Student: A tryptophan sits on a helix at this site, between a lysine-rich stretch and a neighboring strand. It belongs to our target, an M48 family peptidase from a Bacteroidota bacterium.

The target sequence is: MESEKIILNGIGEVQICRSAKARNISIRIAPFKGIKVTLPRHASLKEAEDFLEEKKKWILKNLAQIRKYEARHRLIDETTPVSTHHHTLKILFEKRDNIGVIVTPLTLYIRFPEGTDLRTPRMQKIIHQALEHTLKLEAEAYLPQRLHELALQHGFSYRKVSLRNSKTRWGSCSPDNSINLSIHLMRLPNDLIDYVLLHELVHTVHKNHGKRFWQALEKIITDVKERRKRIRAYSIGMY

The starting 72-residue minibinder is: MIHRFPFPVEGDPEYDALVEEAERLLEEFAKKREAEGGEDVELSDEETEAYILAPYLLGDNAENSPFSIQRR

Tutor: That is the target's Trp58. All structures and binding effects here are computed estimates, which experiments would have to confirm. Each mutant is compared with the parent, the best design so far.

Student: What happens when the binder changes tyrosine 56 to glutamate, proline 66 to glutamate and arginine 71 to alanine?

Tutor: Tyr56 rests on target Pro121, and Pro66 grazes Trp58 and Asn62. Arg71 pairs backbones with target Ile25, lies against Phe51 and forms a salt bridge with Glu54. Predicted affinity is much lower, with no reliable placement. Lost nonpolar contact and added charge may both matter.

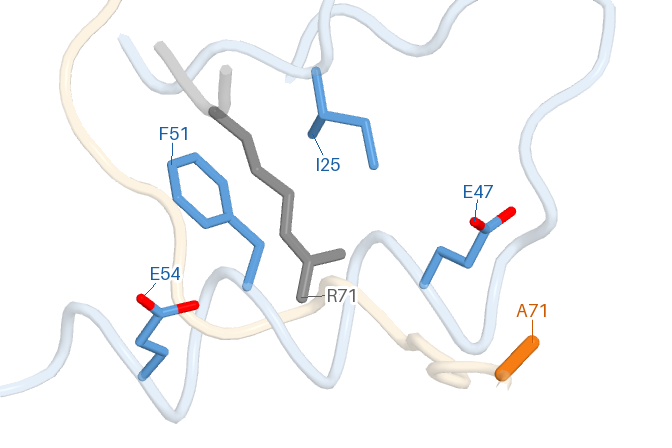
Arginine 71 to alanine near target Ile25, Phe51 and Glu54, with the old side chain gray, the new orange and the target blue. Throughout, dashed lines are the polar contacts of just the one model drawn; the description keeps to bonds found in a majority of the models.

Student: And aspartate 45 to glycine, glutamate 49 to aspartate and isoleucine 52 to glutamate?

Tutor: Asp45 pairs with target Lys68, and Glu49 with Arg72 while touching Tyr69. Ile52 nestles among target Pro31, Ile66 and Tyr69. This mutant has lower predicted affinity and an uncertain pose. Burying a carboxylate at 52 is a plausible cost, though no mutation is isolated.

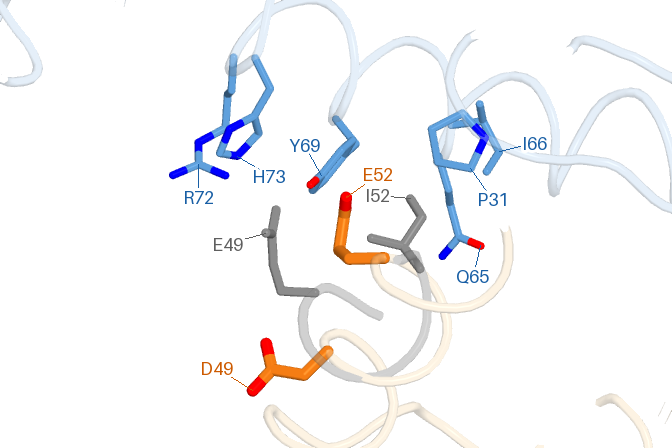
Isoleucine 52 to glutamate and glutamate 49 to aspartate, near target Pro31, Ile66, Tyr69 and Arg72.

Student: What about tyrosine 15 to phenylalanine?

Tutor: Tyr15, on the binder's first helix, has no consistent target contact. Predicted affinity is about the same. Phe15 brushes target Arg122 and binder Glu49 reaches His73, apparently too little to matter.

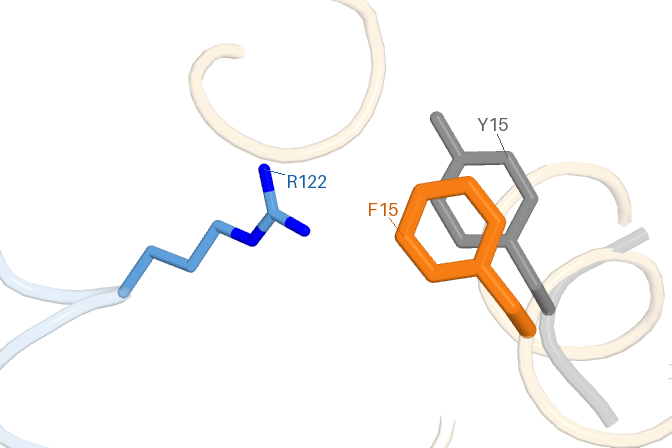
Tyrosine 15 to phenylalanine beside target Arg122.

Student: Suppose we change phenylalanine 7 to aspartate, isoleucine 69 to phenylalanine and arginine 71 to leucine?

Tutor: Phe7 has no lasting contact. Ile69 shares Arg71's stretch of binder, pairing backbones with target Ile27 and touching Lys55 and Trp58. The predicted affinity comes out lower, and the binding position is unresolved. A ring might crowd Trp58, and leucine cannot form Arg71's salt bridge, but either explanation is tentative.

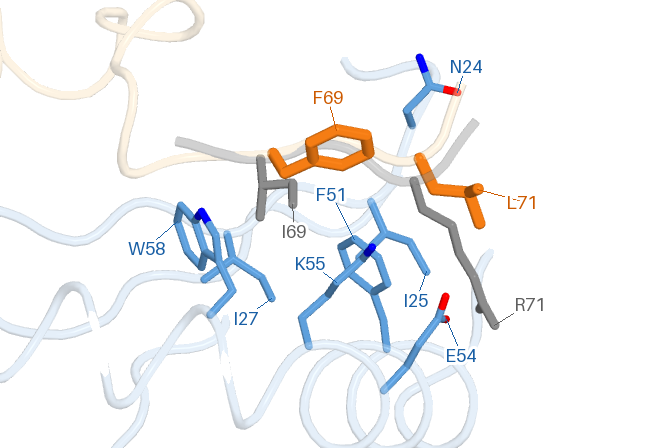
Isoleucine 69 to phenylalanine and arginine 71 to leucine, near target Ile27, Phe51, Glu54 and Trp58.

Student: How does glycine 59 to glutamine fare?

Tutor: Gly59 lies in a binder loop without a stable target partner. There is no real change in predicted affinity. Glutamine finds no partner either, which probably explains it.

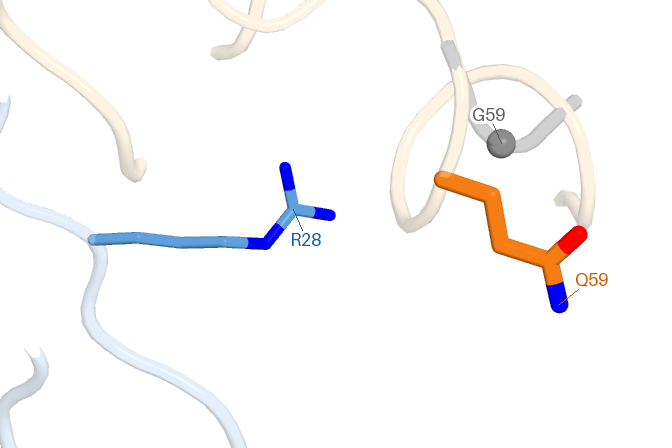
Glycine 59 to glutamine near target Arg28.

Student: What of isoleucine 52 to leucine with tyrosine 56 to valine?

Tutor: These binder helix residues meet the target's Pro31, Ile66 and Tyr69, and its Pro121, respectively. Predicted affinity holds level. Leu52 keeps the same neighbors, Val56 touches Pro121 and Arg122, and binder Leu57 also reaches Arg122. Staying nonpolar seems sufficient to preserve this patch.

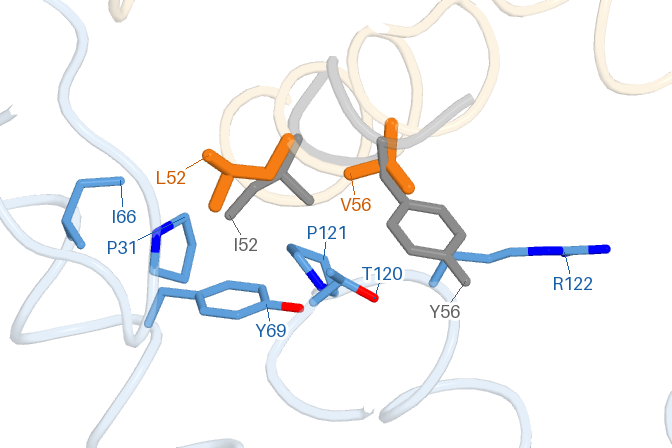
Isoleucine 52 to leucine and tyrosine 56 to valine, near target Pro31, Ile66, Tyr69 and Pro121.

Student: And isoleucine 69 to leucine?

Tutor: Ile69 lies against target Ile27, Lys55 and Trp58. The swap leaves predicted affinity essentially unchanged. Leucine gives up side-chain contact with Ile27 but keeps the backbone hydrogen bond and the other neighbors, so a similarly sized aliphatic group appears adequate.

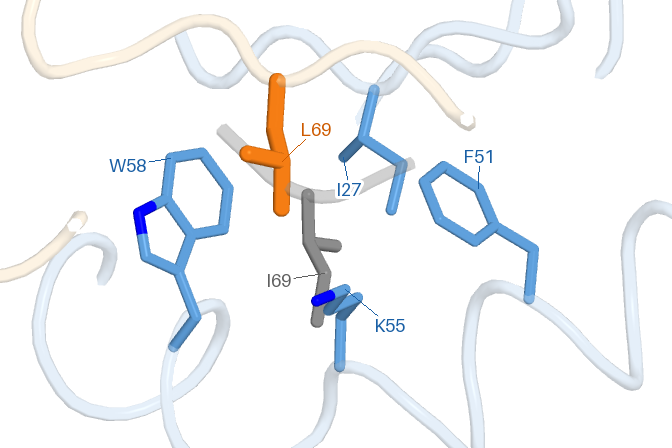
Isoleucine 69 to leucine among target Ile27, Lys55 and Trp58.

Student: What follows from proline 6 to phenylalanine, valine 9 to proline and isoleucine 52 to leucine?

Tutor: Of these, only Ile52 has dependable contacts, in its nonpolar cluster. Predicted affinity stays close to the parent's. Phe6 skims target Ile99, Pro9 finds nothing steady, and Leu52 adds Pro121. These additions seem too marginal to help.

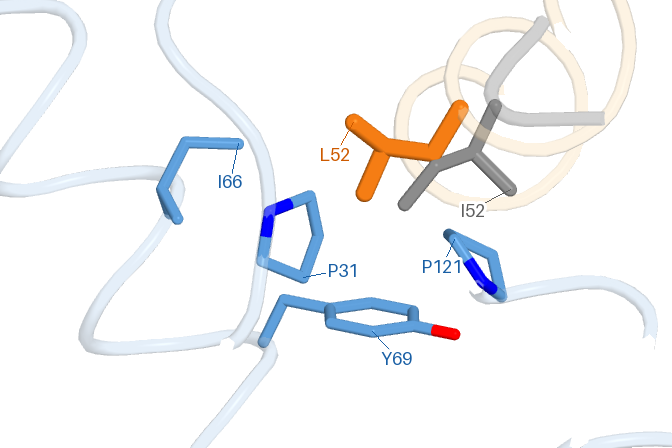
Isoleucine 52 to leucine among target Pro31, Ile66, Tyr69 and Pro121.

Student: What about phenylalanine 67 to histidine?

Tutor: Binder Phe67 makes a backbone hydrogen bond with target Ile29 and sets its ring against Asn62 and Ile66. With histidine, predicted affinity is lower and no pose is trustworthy. This lone mutation suggests that the spot prefers a hydrophobic ring to a smaller, polar one.

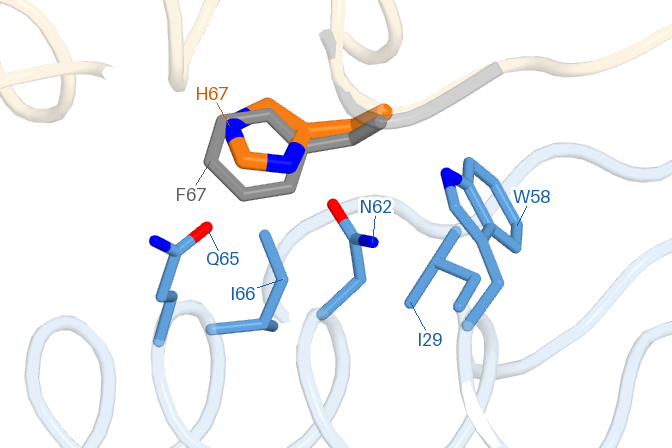
Phenylalanine 67 to histidine near target Ile29, Asn62 and Ile66.

Student: And threonine 48 to serine with glutamate 49 to leucine?

Tutor: Thr48 touches and hydrogen-bonds to target Gln65, while Glu49 meets Tyr69 and Arg72. The pair gives lower predicted affinity, without a clear binding arrangement. Serine lacks threonine's methyl group and leucine lacks glutamate's charge, but their effects cannot be separated.

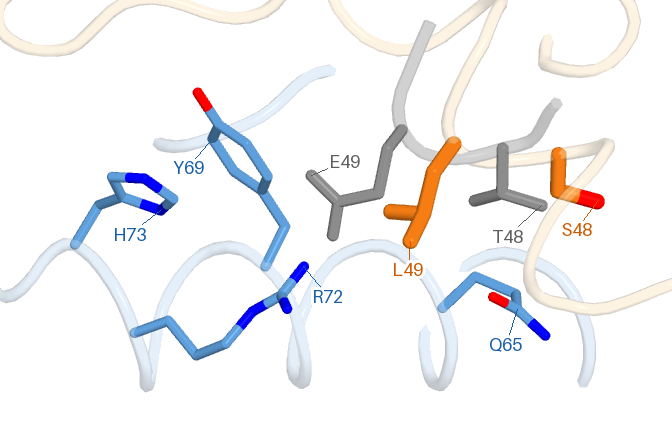
Glutamate 49 to leucine and threonine 48 to serine, near target Gln65, Tyr69 and Arg72.

Student: What does valine 9 to alanine do?

Tutor: Val9 sits in a binder loop with no persistent target contact. Predicted affinity scarcely differs. Alanine makes none either, so trimming it presumably costs little, and a new contact between binder Arg4 and target Ile102 brings no evident benefit.

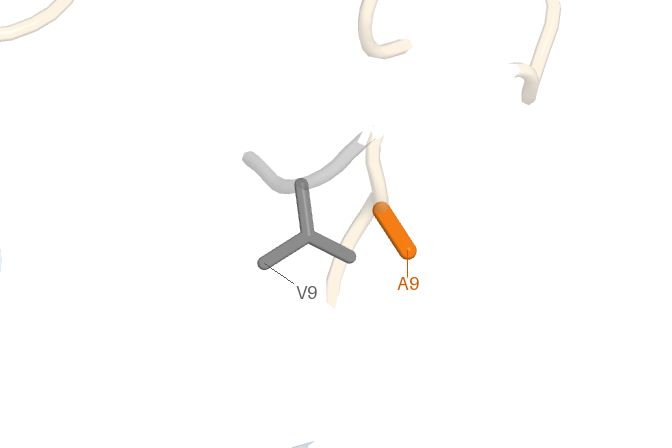
Valine 9 to alanine, with no target residue close enough to show.

Student: How about tyrosine 15 to phenylalanine, glutamate 49 to proline and leucine 53 to methionine?

Tutor: Tyr15 has no regular partner, Glu49 meets target Tyr69 and Arg72, and Leu53 only grazes Tyr69. Predicted affinity is higher, and this mutant becomes the parent. Phe15 now lies against target Pro121, Arg122 and Lys125. Met53 settles on Tyr69, which Pro49 touches lightly. Binder Tyr56 gains Pro31 and Asp60 bonds to Arg28, while the salt bridges of Glu39 and Asp45 disappear. Phe15 alone makes no difference, so the other mutations may shift the binder enough for that ring to engage.

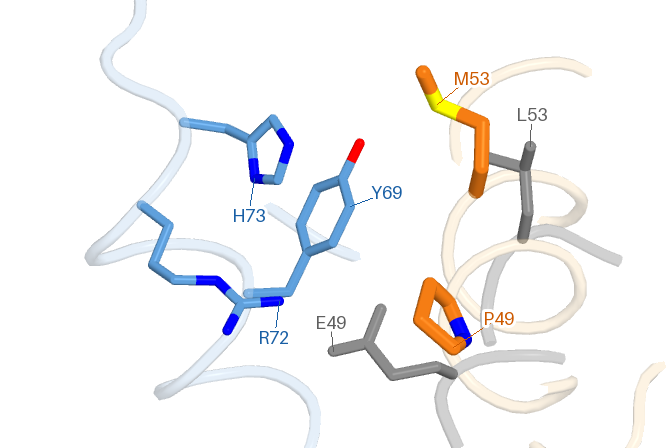
Glutamate 49 to proline and leucine 53 to methionine, near target Tyr69, Arg72 and His73.

Student: On that parent, what about proline 6 to phenylalanine and tyrosine 56 to phenylalanine?

Tutor: Pro6 has no steady contact. Tyr56 here touches target Pro31, Phe32, Lys33 and Pro121, with hydrogen bonds to Lys33 and the backbone of Arg119. The result is higher predicted affinity, and both mutations carry forward. Phe56 drops those bonds and sits among target Pro31, Phe32, Leu75 and Pro121, a setting suited to a nonpolar ring. Phe6 meets Asn98 and Gly100. Binder Phe7 also pairs backbones with target Ile99, Val9 touches Asn98, and Asp12 forms a salt bridge with Lys125. Better strand pairing may contribute, but neither mutation can take sole credit.

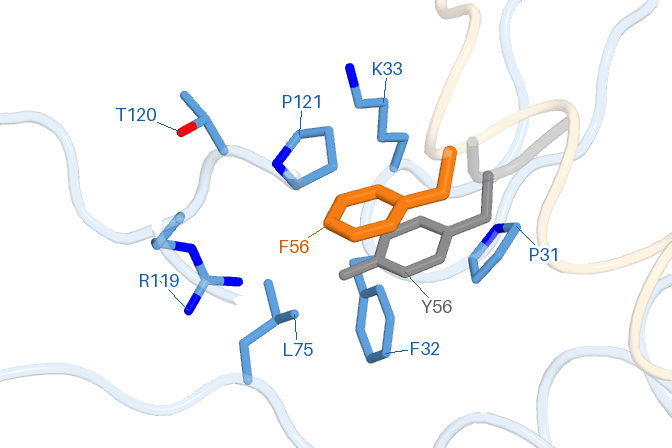
Tyrosine 56 to phenylalanine near target Pro31, Phe32, Leu75 and Pro121.

Student: What happens with proline 49 to glutamate?

Tutor: Pro49 makes only faint contact with target Tyr69. Restoring glutamate leaves predicted affinity much lower. Glu49 does engage Tyr69, Arg72 and His73, binder Glu39 and Asp45 regain their salt bridges, and Phe5 meets target Ala130. However, binder Asp12 and Glu14 lose target Lys125, and Val9 loses its hydrogen bond to Arg122. Proline may favor a placement that serves this other patch, so local gains can mislead.

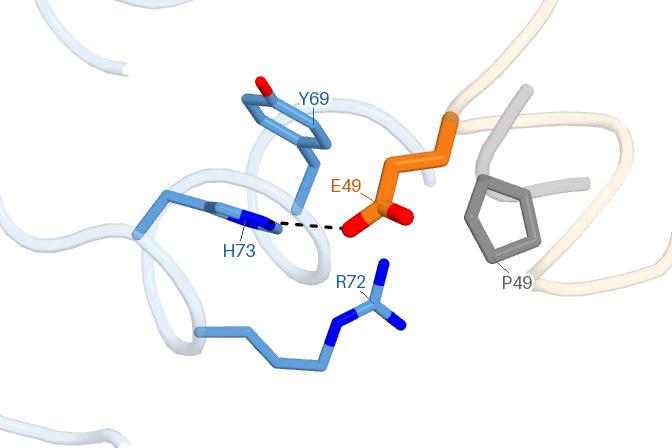
Proline 49 to glutamate beside target Tyr69, Arg72 and His73.

Student: And glutamine 70 to arginine?

Tutor: Binder Gln70 touches and hydrogen-bonds to target Asn24. Predicted affinity remains much as before. Arginine trades that bond for glancing contacts with Asn24, Ile25, Ser26 and Phe51, and binder Asp12 reaches Arg122. The bond seems dispensable.

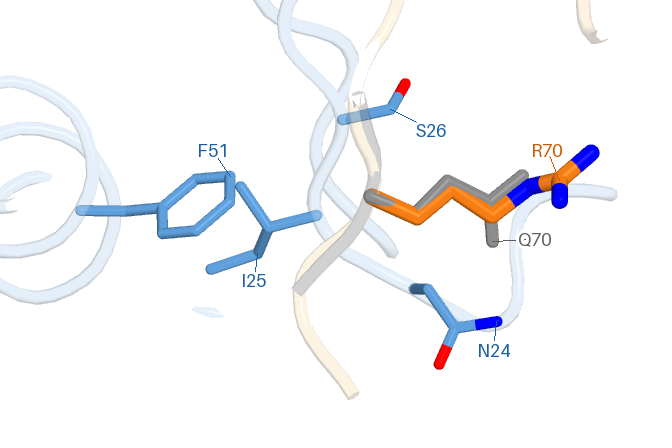
Glutamine 70 to arginine near target Asn24, Ile25, Ser26 and Phe51.

Student: What about methionine 1 to glutamine, phenylalanine 7 to tyrosine and glutamine 70 to arginine?

Tutor: Met1 skims target Val103, Thr104 and Pro105, and Gln70 bonds to Asn24. Phe7 pairs with Ile99 and also touches Val101, Ile126 and Gln129. No appreciable shift in predicted affinity results. Gln1 and Tyr7 keep those contacts, Arg70 still touches Asn24, and binder Ile52 adds Gln65. The ring at 7 apparently has room for a hydroxyl.

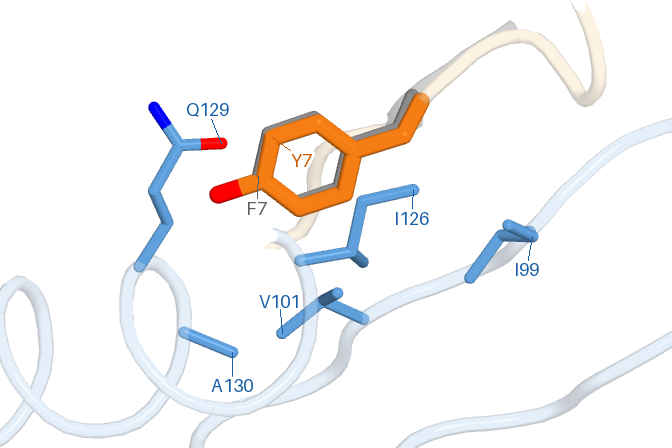
Phenylalanine 7 to tyrosine among target Ile99, Val101, Ile126 and Gln129.

Student: And proline 55 to serine?

Tutor: Pro55, in the binder's second helix, rests against target Ala30. Serine gives higher predicted affinity and is kept. It touches target Pro31, while binder Thr48 and Pro49 settle against Gln65 and Tyr69, and Asp60 loses a salt bridge with Lys36. Removing proline from within a helix may let it seat better, though the contacts alone do not establish that.

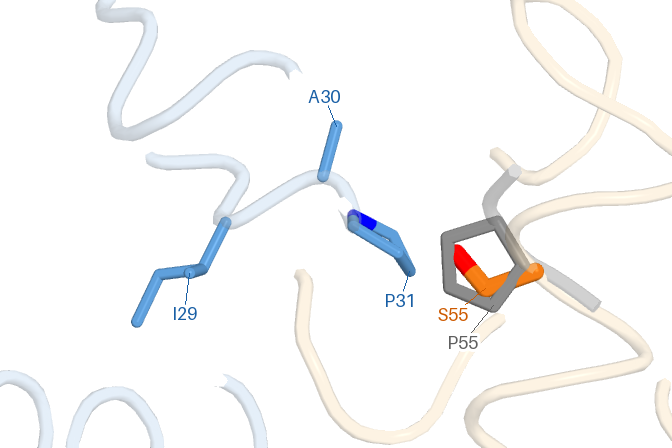
Proline 55 to serine near target Ile29, Ala30 and Pro31.

Student: Which design is best overall?

Tutor: That last mutant, with predicted affinity much higher than the starting design's and a confidently modelled interface. It carries Phe6, Phe15, Pro49, Met53, Ser55 and Phe56.

Its sequence is: MIHRFFFPVEGDPEFDALVEEAERLLEEFAKKREAEGGEDVELSDEETPAYIMASFLLGDNAENSPFSIQRR

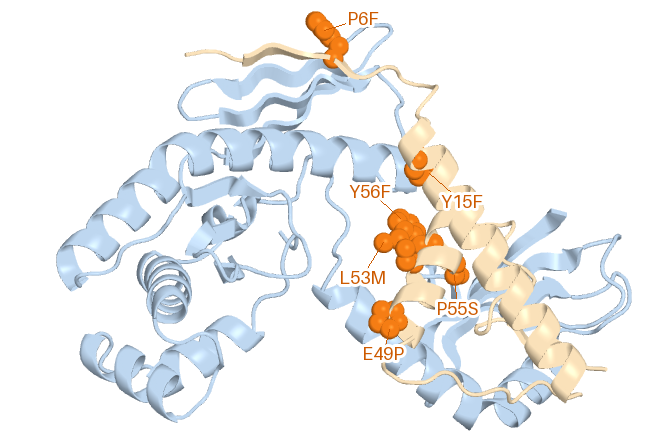
The final complex, with the target pale blue, the binder pale orange and side chains differing from the start as orange spheres.

Student: So what does this target want from a binder?

Tutor: The predictions favor backbone pairing along two target strands. Binder positions 67, 69 and 71 pair with Ile29, Ile27 and Ile25, and positions 3, 5 and 7 with Val103, Val101 and Ile99. They favor a hydrophobic ring at 67, isoleucine or leucine at 69 beside Trp58, and an aromatic at 7. Arginine is the safer choice at 71, although it is only replaced alongside other mutations.

Between the strands, the favored design presents nonpolar side chains at 52, 53 and 56 to the target patch around Pro31, Tyr69 and Pro121, with proline at 49 and serine at 55. Phe15 and the acidic residues at 12 and 14 meet target Lys125. The predictions argue against histidine at 67, against returning glutamate to 49 just to recover salt bridges, and, less certainly, against acidic side chains at 52 or 56.